Designing a minibinder against a DUF86 protein

A phenylalanine sits on a helix of our target, a DUF86 domain-containing protein from Fusobacteriaceae, offering an aromatic ring among polar and acidic neighbours. What should a binder place against it, and against the rest of the site?

Target sequence: MSPNIANDLLYILSILESIGKLSEYTKGYSDAEEFFEVVNQMPFNASLSLLVNIGEASGKMSKELREKHVNIPWKTMKNFRNRVAYDYVNLNIFIISDVIKDKLPSILENLEDIVSVELNNKKFILEEYQDAYRQQVL

Starting binder, 70 residues: MRRRSFGRGNNPRLLAINLAVLRELRAELASPDEDGDPFMREWLREFAENDVRHMEEYYGPEVRELIRRA

Co-folded model of the target and the binder:
Amino acid sequence: MSPNIANDLLYILSILESIGKLSEYTKGYSDAEEFFEVVNQMPFNASLSLLVNIGEASGKMSKELREKHVNIPWKTMKNFRNRVAYDYVNLNIFIISDVIKDKLPSILENLEDIVSVELNNKKFILEEYQDAYRQQVL
Amino acid sequence: MRRRSFGRGNNPRLLAINLAVLRELRAELASPDEDGDPFMREWLREFAENDVRHMEEYYGPEVRELIRRA
């Protein structure tokens, strides 16, 4: 567990990267059944792993950041990760699709707002944010 | 083109999975919220509603009794 806000930037950027990959993997598939079957279920299984990563990073967010930004359902993302990790044998592919398409986009926007707010108030360090983008080979 | 014909209602394994998930969601929603997570309760309610909608869209009105009993 990382209790200080300095590490929160890295966790938020990890969540943003995971959501970006989920959007890329599901791009062009409006039918959850079609997405589930593509390429021998490889993109679907990768999506489950990315959802787990999102929940894990959400659970590592400092209490200070979580209490400041209650519009993000931090506990729910962690709890949903548990369902993906431990109950996936019976997991409904339509629920996975709904989370990716109907829940994650607003979470993404809210996380981007957090980054802007915390950079402006100097809680996040601009040089660290810029370094993270360079390492993503932008 | 979207698939709107329900002749594919010959996929009983997928239907059984959808009904089993609906039963689990309804059972959880009928139980007390011990974790105190109102966002998760709303997500679960929406998941159940969407599961019903998806089954009716894919399999047609003949699954409505199965959905009601789930």

The structures and outcomes that follow come from a structural model, so they are plausible predictions that no experiment has checked.

That ring is target F94, and the binder's first and second helices both reach it. The second helix also covers target F80, I95 and V99, while the connecting loop meets target K75, T76 and N79. Every change is made to the binder, and each design is compared with the current lead.

Design 1. D51, on the second helix, hydrogen-bonds to target N92. What happens with D51->L? Prediction: the change is expected to enhance affinity, and this becomes the current lead. Leucine gives up the hydrogen bond and rests against target F94. A nonpolar side chain probably suits the ring's surroundings better than a carboxylate, which is costly to shield from water.

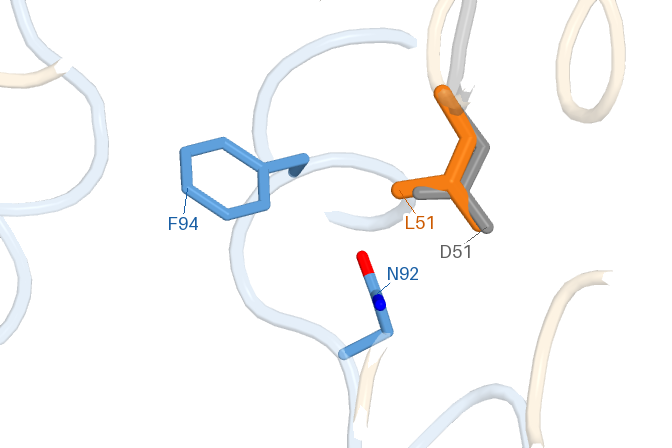
D51->L near target N92 and F94, with the old side chain gray, the new one orange and target residues blue. Only one of the repeated predictions is pictured each time, with dashes for its possible hydrogen bonds; a bond that most other predictions lack is treated as absent in the text.

Design 2. L14, on the first helix, grazes target E33, and F39, on the second, lies against target P73 and T76. How does L14->T/F39->S fare? Prediction: affinity is expected to fall. T14 has no stable partner, S39 only brushes the ring's former neighbours, and the binder shifts, losing its N18 hydrogen bond to target N92. The missing aromatic surface is a plausible cause, though the two changes are not separated here.

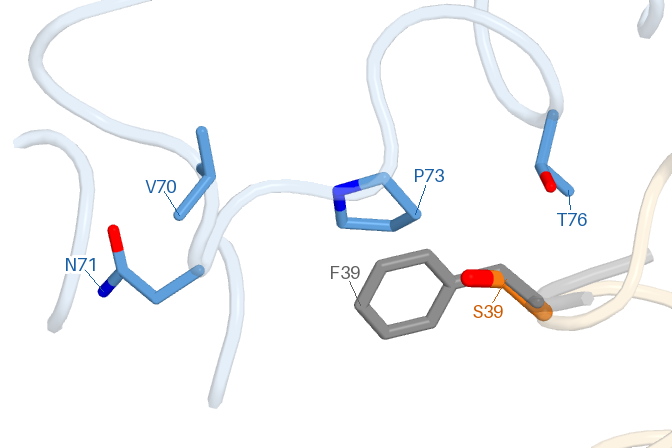
F39->S with target V70, N71, P73 and T76.

Design 3. On the first helix L25 contacts target Y88, and on the second H54 contacts target F94. What follows from L25->Y/H54->R? Prediction: the pair is expected to reduce affinity. R54 adds a salt bridge to target D98 and Y25 moves to target I95, but binder V21 leaves target N92 and binder F47 leaves target F80. The lost packing may outweigh the new charge pair.

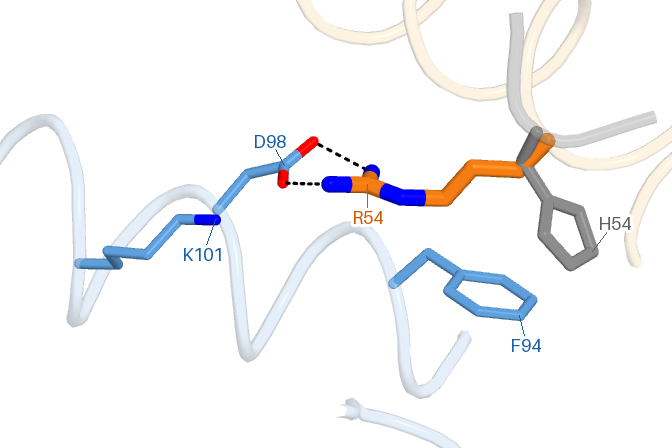
H54->R with target F94, D98 and K101.

Design 4. With L14 at the edge of target E33 and H54 against target F94, what about L14->T/H54->R? Prediction: a large reduction in affinity is expected. The model cannot place this binder reliably, so there are no contacts to explain the result.

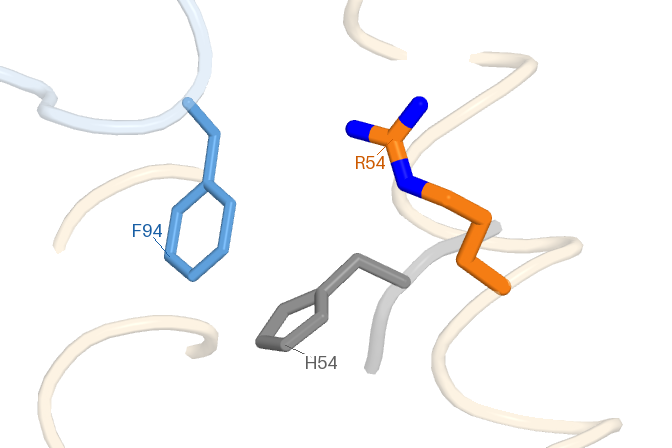
H54->R beside target F94.

Design 5. R4, in the binder's opening loop, has no lasting contact, while V21, on the first helix, touches target N92. What does R4->I/V21->F do? Prediction: it is expected to reduce affinity. No dependable binding arrangement emerges. Phenylalanine may be too bulky for position 21, although losing the arginine could also matter.

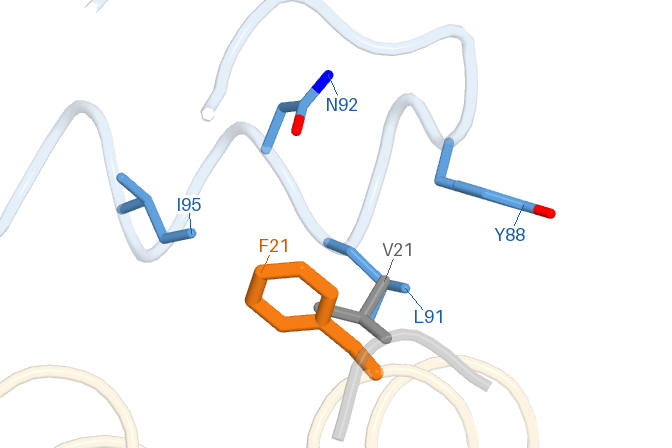
V21->F with target Y88, L91, N92 and I95.

Design 6. L25 rests on target Y88. What would L25->Y do alone? Prediction: reduced affinity is expected. Tyrosine again trades target Y88 for target I95, and binder W43 gains contact with target I107. The larger ring may fit less comfortably in this lead, but the contacts show no clear cause.

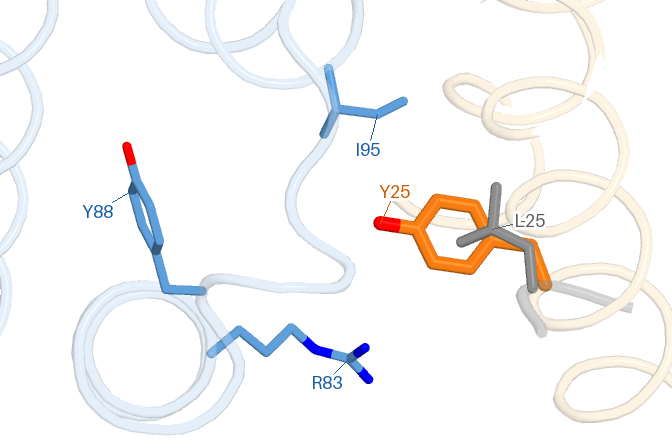
L25->Y with target R83, Y88 and I95.

Design 7. In the connecting loop, D35 makes a backbone hydrogen bond with target K75, and D37 hydrogen-bonds to target T76 and N79. Where does D35->E/D37->A take us? Prediction: these changes are expected to reduce affinity sharply. The binder's position becomes uncertain. Alanine's side chain cannot accept hydrogen bonds, so the loop probably loses an anchor, though the longer glutamate may contribute.

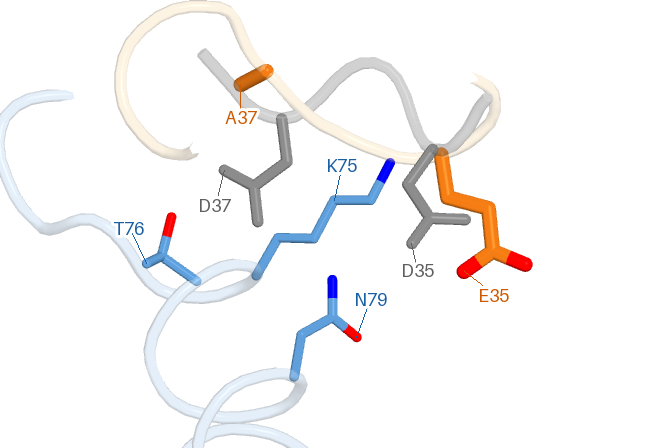
D35->E/D37->A laid onto the earlier design's pose, with target K75, T76 and N79.

Design 8. V21 sits against target N92, and the loop's G36 skims target K75. What do you expect of V21->T/G36->K? Prediction: enhanced affinity is expected, and both changes join L51 in the current lead. T21 keeps its contact, K36 forms a backbone hydrogen bond with target K75, and binder L14 and W43 reach target F94 and I107, respectively. Threonine brings a hydroxyl to a polar neighbour without adding bulk, and replacing glycine may steady the loop; either could be responsible.

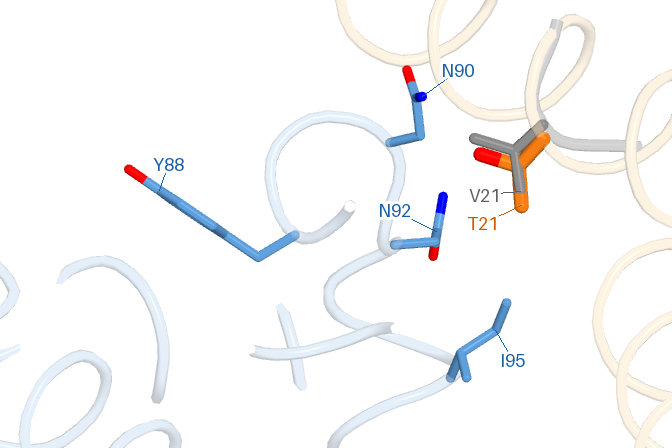
V21->T with target Y88, N90, N92 and I95.

Design 9. On the second helix, E46 forms a salt bridge with target K103, and L51 touches target F94. How about E46->K/L51->F? Prediction: expected affinity drops steeply. With no trustworthy structure, we can only infer that lysine repels the target lysine, that phenylalanine crowds position 51, or both.

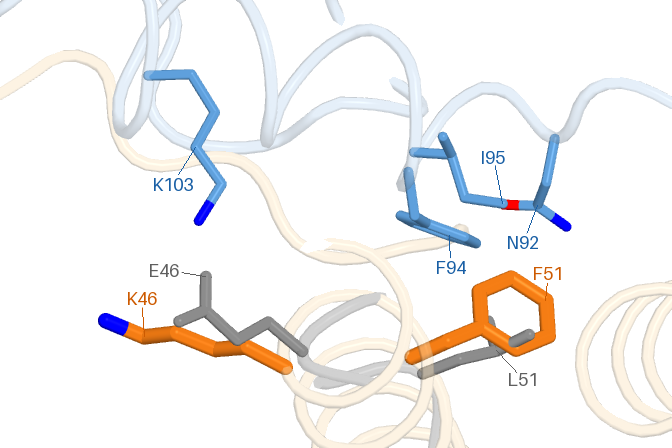
E46->K/L51->F laid onto the earlier design's pose, with target N92, F94, I95 and K103.

Design 10. R3, in the opening loop, has no regular partner, whereas L51 has target F94. What comes of R3->H/L51->W? Prediction: this design is expected to reduce affinity greatly. Its placement is unresolved. Both designs with an aromatic residue at 51 fare poorly, suggesting limited room there, although each carries a second change.

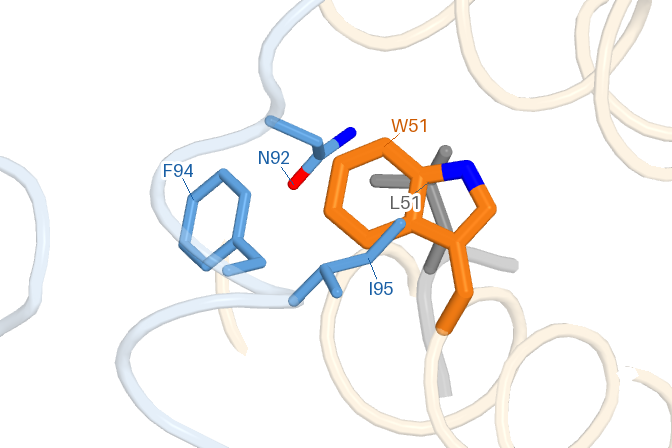
L51->W with target N92, F94 and I95.

Design 11. E28, on the first helix, pairs with target R83, and F47, on the second, covers target F80, I95 and V99. What is the effect of E28->P/F47->H? Prediction: a severe loss of affinity is expected. The model settles on no convincing complex. Proline removes the charge and tends to disrupt helices, while histidine brings polarity to a hydrophobic patch, so both are suspects.

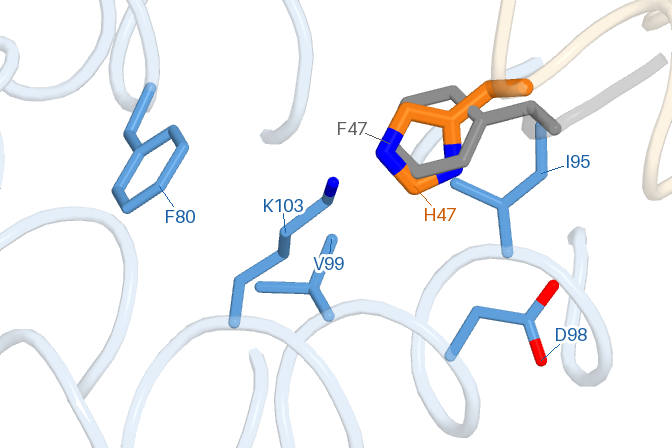
F47->H with target F80, I95, D98, V99 and K103.

Design 12. L14 now lies on target F94, and Y58, on the second helix, hydrogen-bonds to target E33. What should L14->K/Y58->M do? Prediction: affinity is expected to stay about the same, and the current lead stands. K14 forms salt bridges with target E33 and E37, and M58 takes up contact with target F94. The positions roughly exchange polar and nonpolar roles, which may explain the balance.

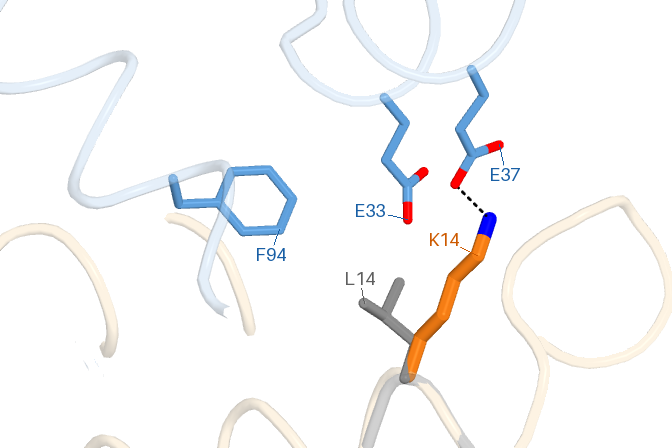
L14->K with target E33, E37 and F94.

Design 13. L14 and H54 both touch target F94 in the current lead. What does L14->T/H54->R do here? Prediction: the pair is expected to enhance affinity, and it is carried forward. T14 makes only glancing contacts, while R54 stays on target F94 and forms a salt bridge with target D98. Binder T21 also gains a hydrogen bond to target N92. Arginine plausibly suits a ring with an acid beside it. Yet these same changes fare very poorly in design 4, so their value apparently depends on T21, K36 or both.

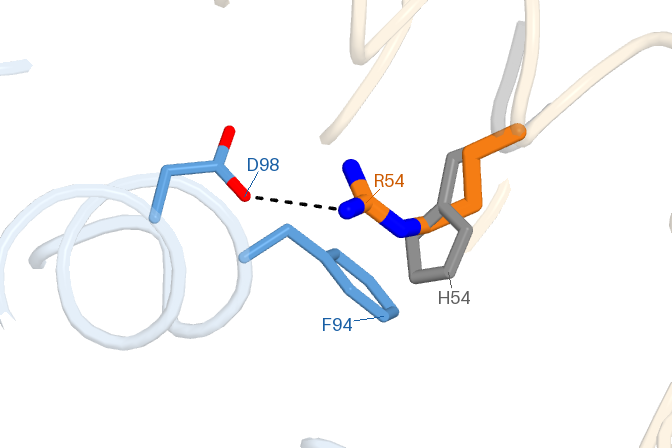
H54->R with target F94 and D98.

Design 14. I17, on the first helix, just reaches target N92, and W43, on the second, spans target T76, F80, V99, K103 and I107. How does I17->H/W43->H turn out? Prediction: it is expected to reduce affinity substantially. No reliable binding geometry remains. The smaller, more polar histidine probably cannot cover tryptophan's patch, though position 17 may share the blame.

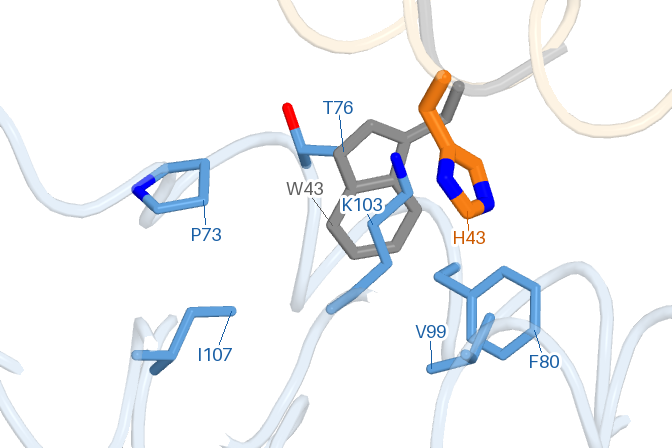
W43->H laid onto the earlier design's pose, with target P73, T76, F80, V99, K103 and I107.

Design 15. L25 still meets target Y88. What does L25->Y bring to this lead? Prediction: expected affinity is essentially unchanged, so leucine stays. Y25, T21 and L51 all gain contact with target I95, while binder F47 loses target F80 and binder N50 no longer nestles against target D98. Gains and losses may cancel here, unlike in design 6.

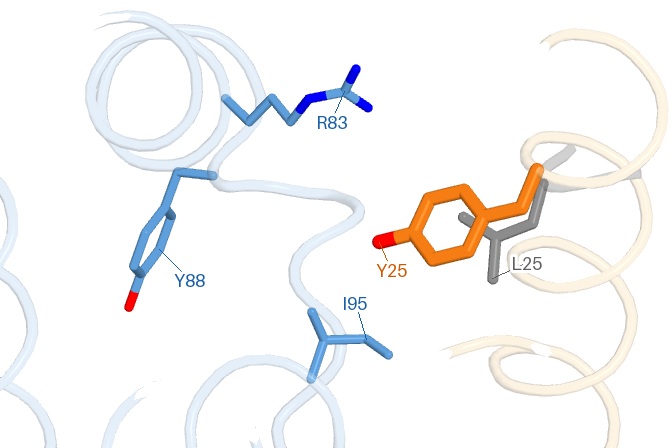
L25->Y beside target R83, Y88 and I95.

Design 16. D35 has its backbone hydrogen bond with target K75, and L44, on the second helix, lightly touches target R83 and Y88. What about D35->Q/L44->D? Prediction: the changes are expected to reduce affinity markedly. D44 forms a salt bridge with target R83, but binder E28 loses its own, and the loop's backbone hydrogen bonds to target K75 disappear. The new acid may simply displace an existing partner while the loop loosens.

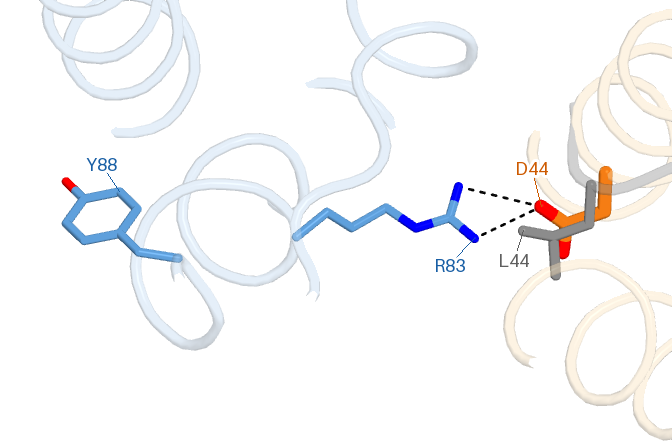
L44->D with target R83 and Y88.

Design 17. D37 lies against target K75 and T76 and hydrogen-bonds to target T76 and N79; L44 grazes target R83 and Y88. What results from D37->G/L44->Y? Prediction: lower affinity is expected. G37 holds no lasting contact, Y44 only brushes target R83, and binder K36 loses its bond to target K75. Binder E24 replaces E28 as the partner of target R83. As in design 7, losing the aspartate probably weakens the loop's hold, though neither design isolates it.

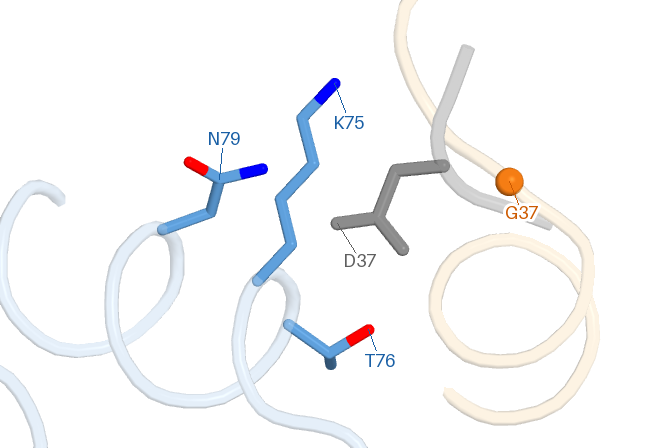
D37->G with target K75, T76 and N79.

Design 18. A20, on the first helix, has no consistent contact with the target. What does A20->R do? Prediction: it is expected to leave affinity much as it is, and the current lead is kept. Arginine reaches target N90 with a hydrogen bond. Restraining a long side chain and displacing water may cost about as much as that bond returns.

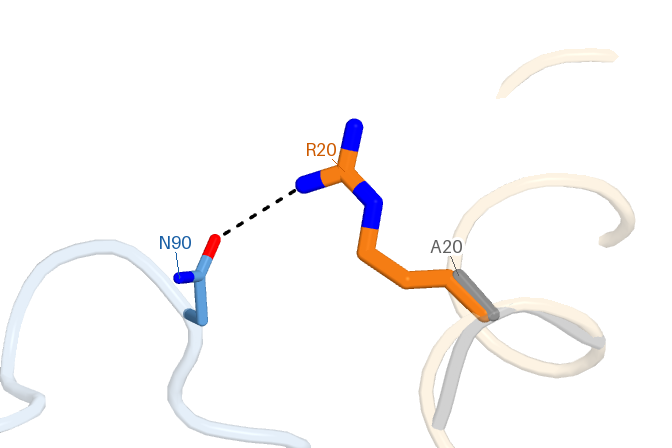
A20->R beside target N90.

The best overall is design 13, carrying L14->T/V21->T/G36->K/D51->L/H54->R. Together these changes are expected to enhance affinity greatly over the start, and the interface is modelled with confidence.

Final binder: MRRRSFGRGNNPRTLAINLATLRELRAELASPDEDKDPFMREWLREFAENLVRRMEEYYGPEVRELIRRA

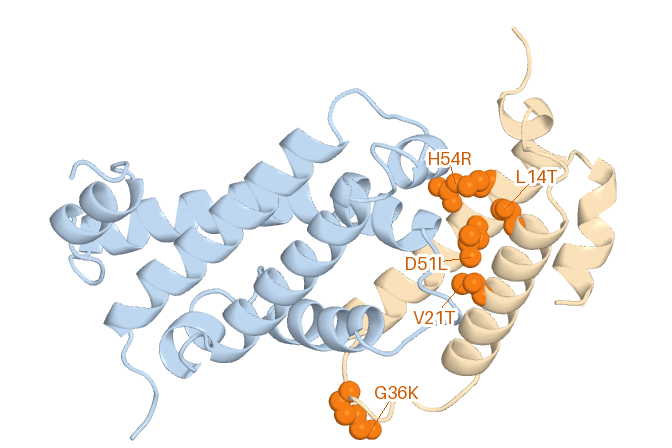
The whole final complex, with the target pale blue, the binder pale orange and side chains that differ from the start as orange spheres.

So what does this target want? The predictions favor a hydrophobic face on the binder's second helix: F39 against target P73 and T76, with M40, W43 and F47 gathered around target F80. Beside target F94, they favor leucine at binder position 51 and, once T21 and K36 are present, the pairing of T14 with an R54 that also reaches target D98.

Around that face, they favor keeping the polar partnerships: binder N18 and a small T21 at target N92, binder acids E28 and E46 opposite target R83 and K103, and binder D37 at target T76 and N79, with the loop's backbone bonds to target K75 intact.

Mostly on the evidence of paired changes, they disfavor shrinking the binder's aromatic residues to polar ones, putting bulky rings at 21 or 51, reversing the charge at 46, placing proline at 28 or adding a competing acid at 44. Tyrosine at 25 offers no predicted gain. Weigh each new contact against those it displaces, and judge each change in the sequence that carries it.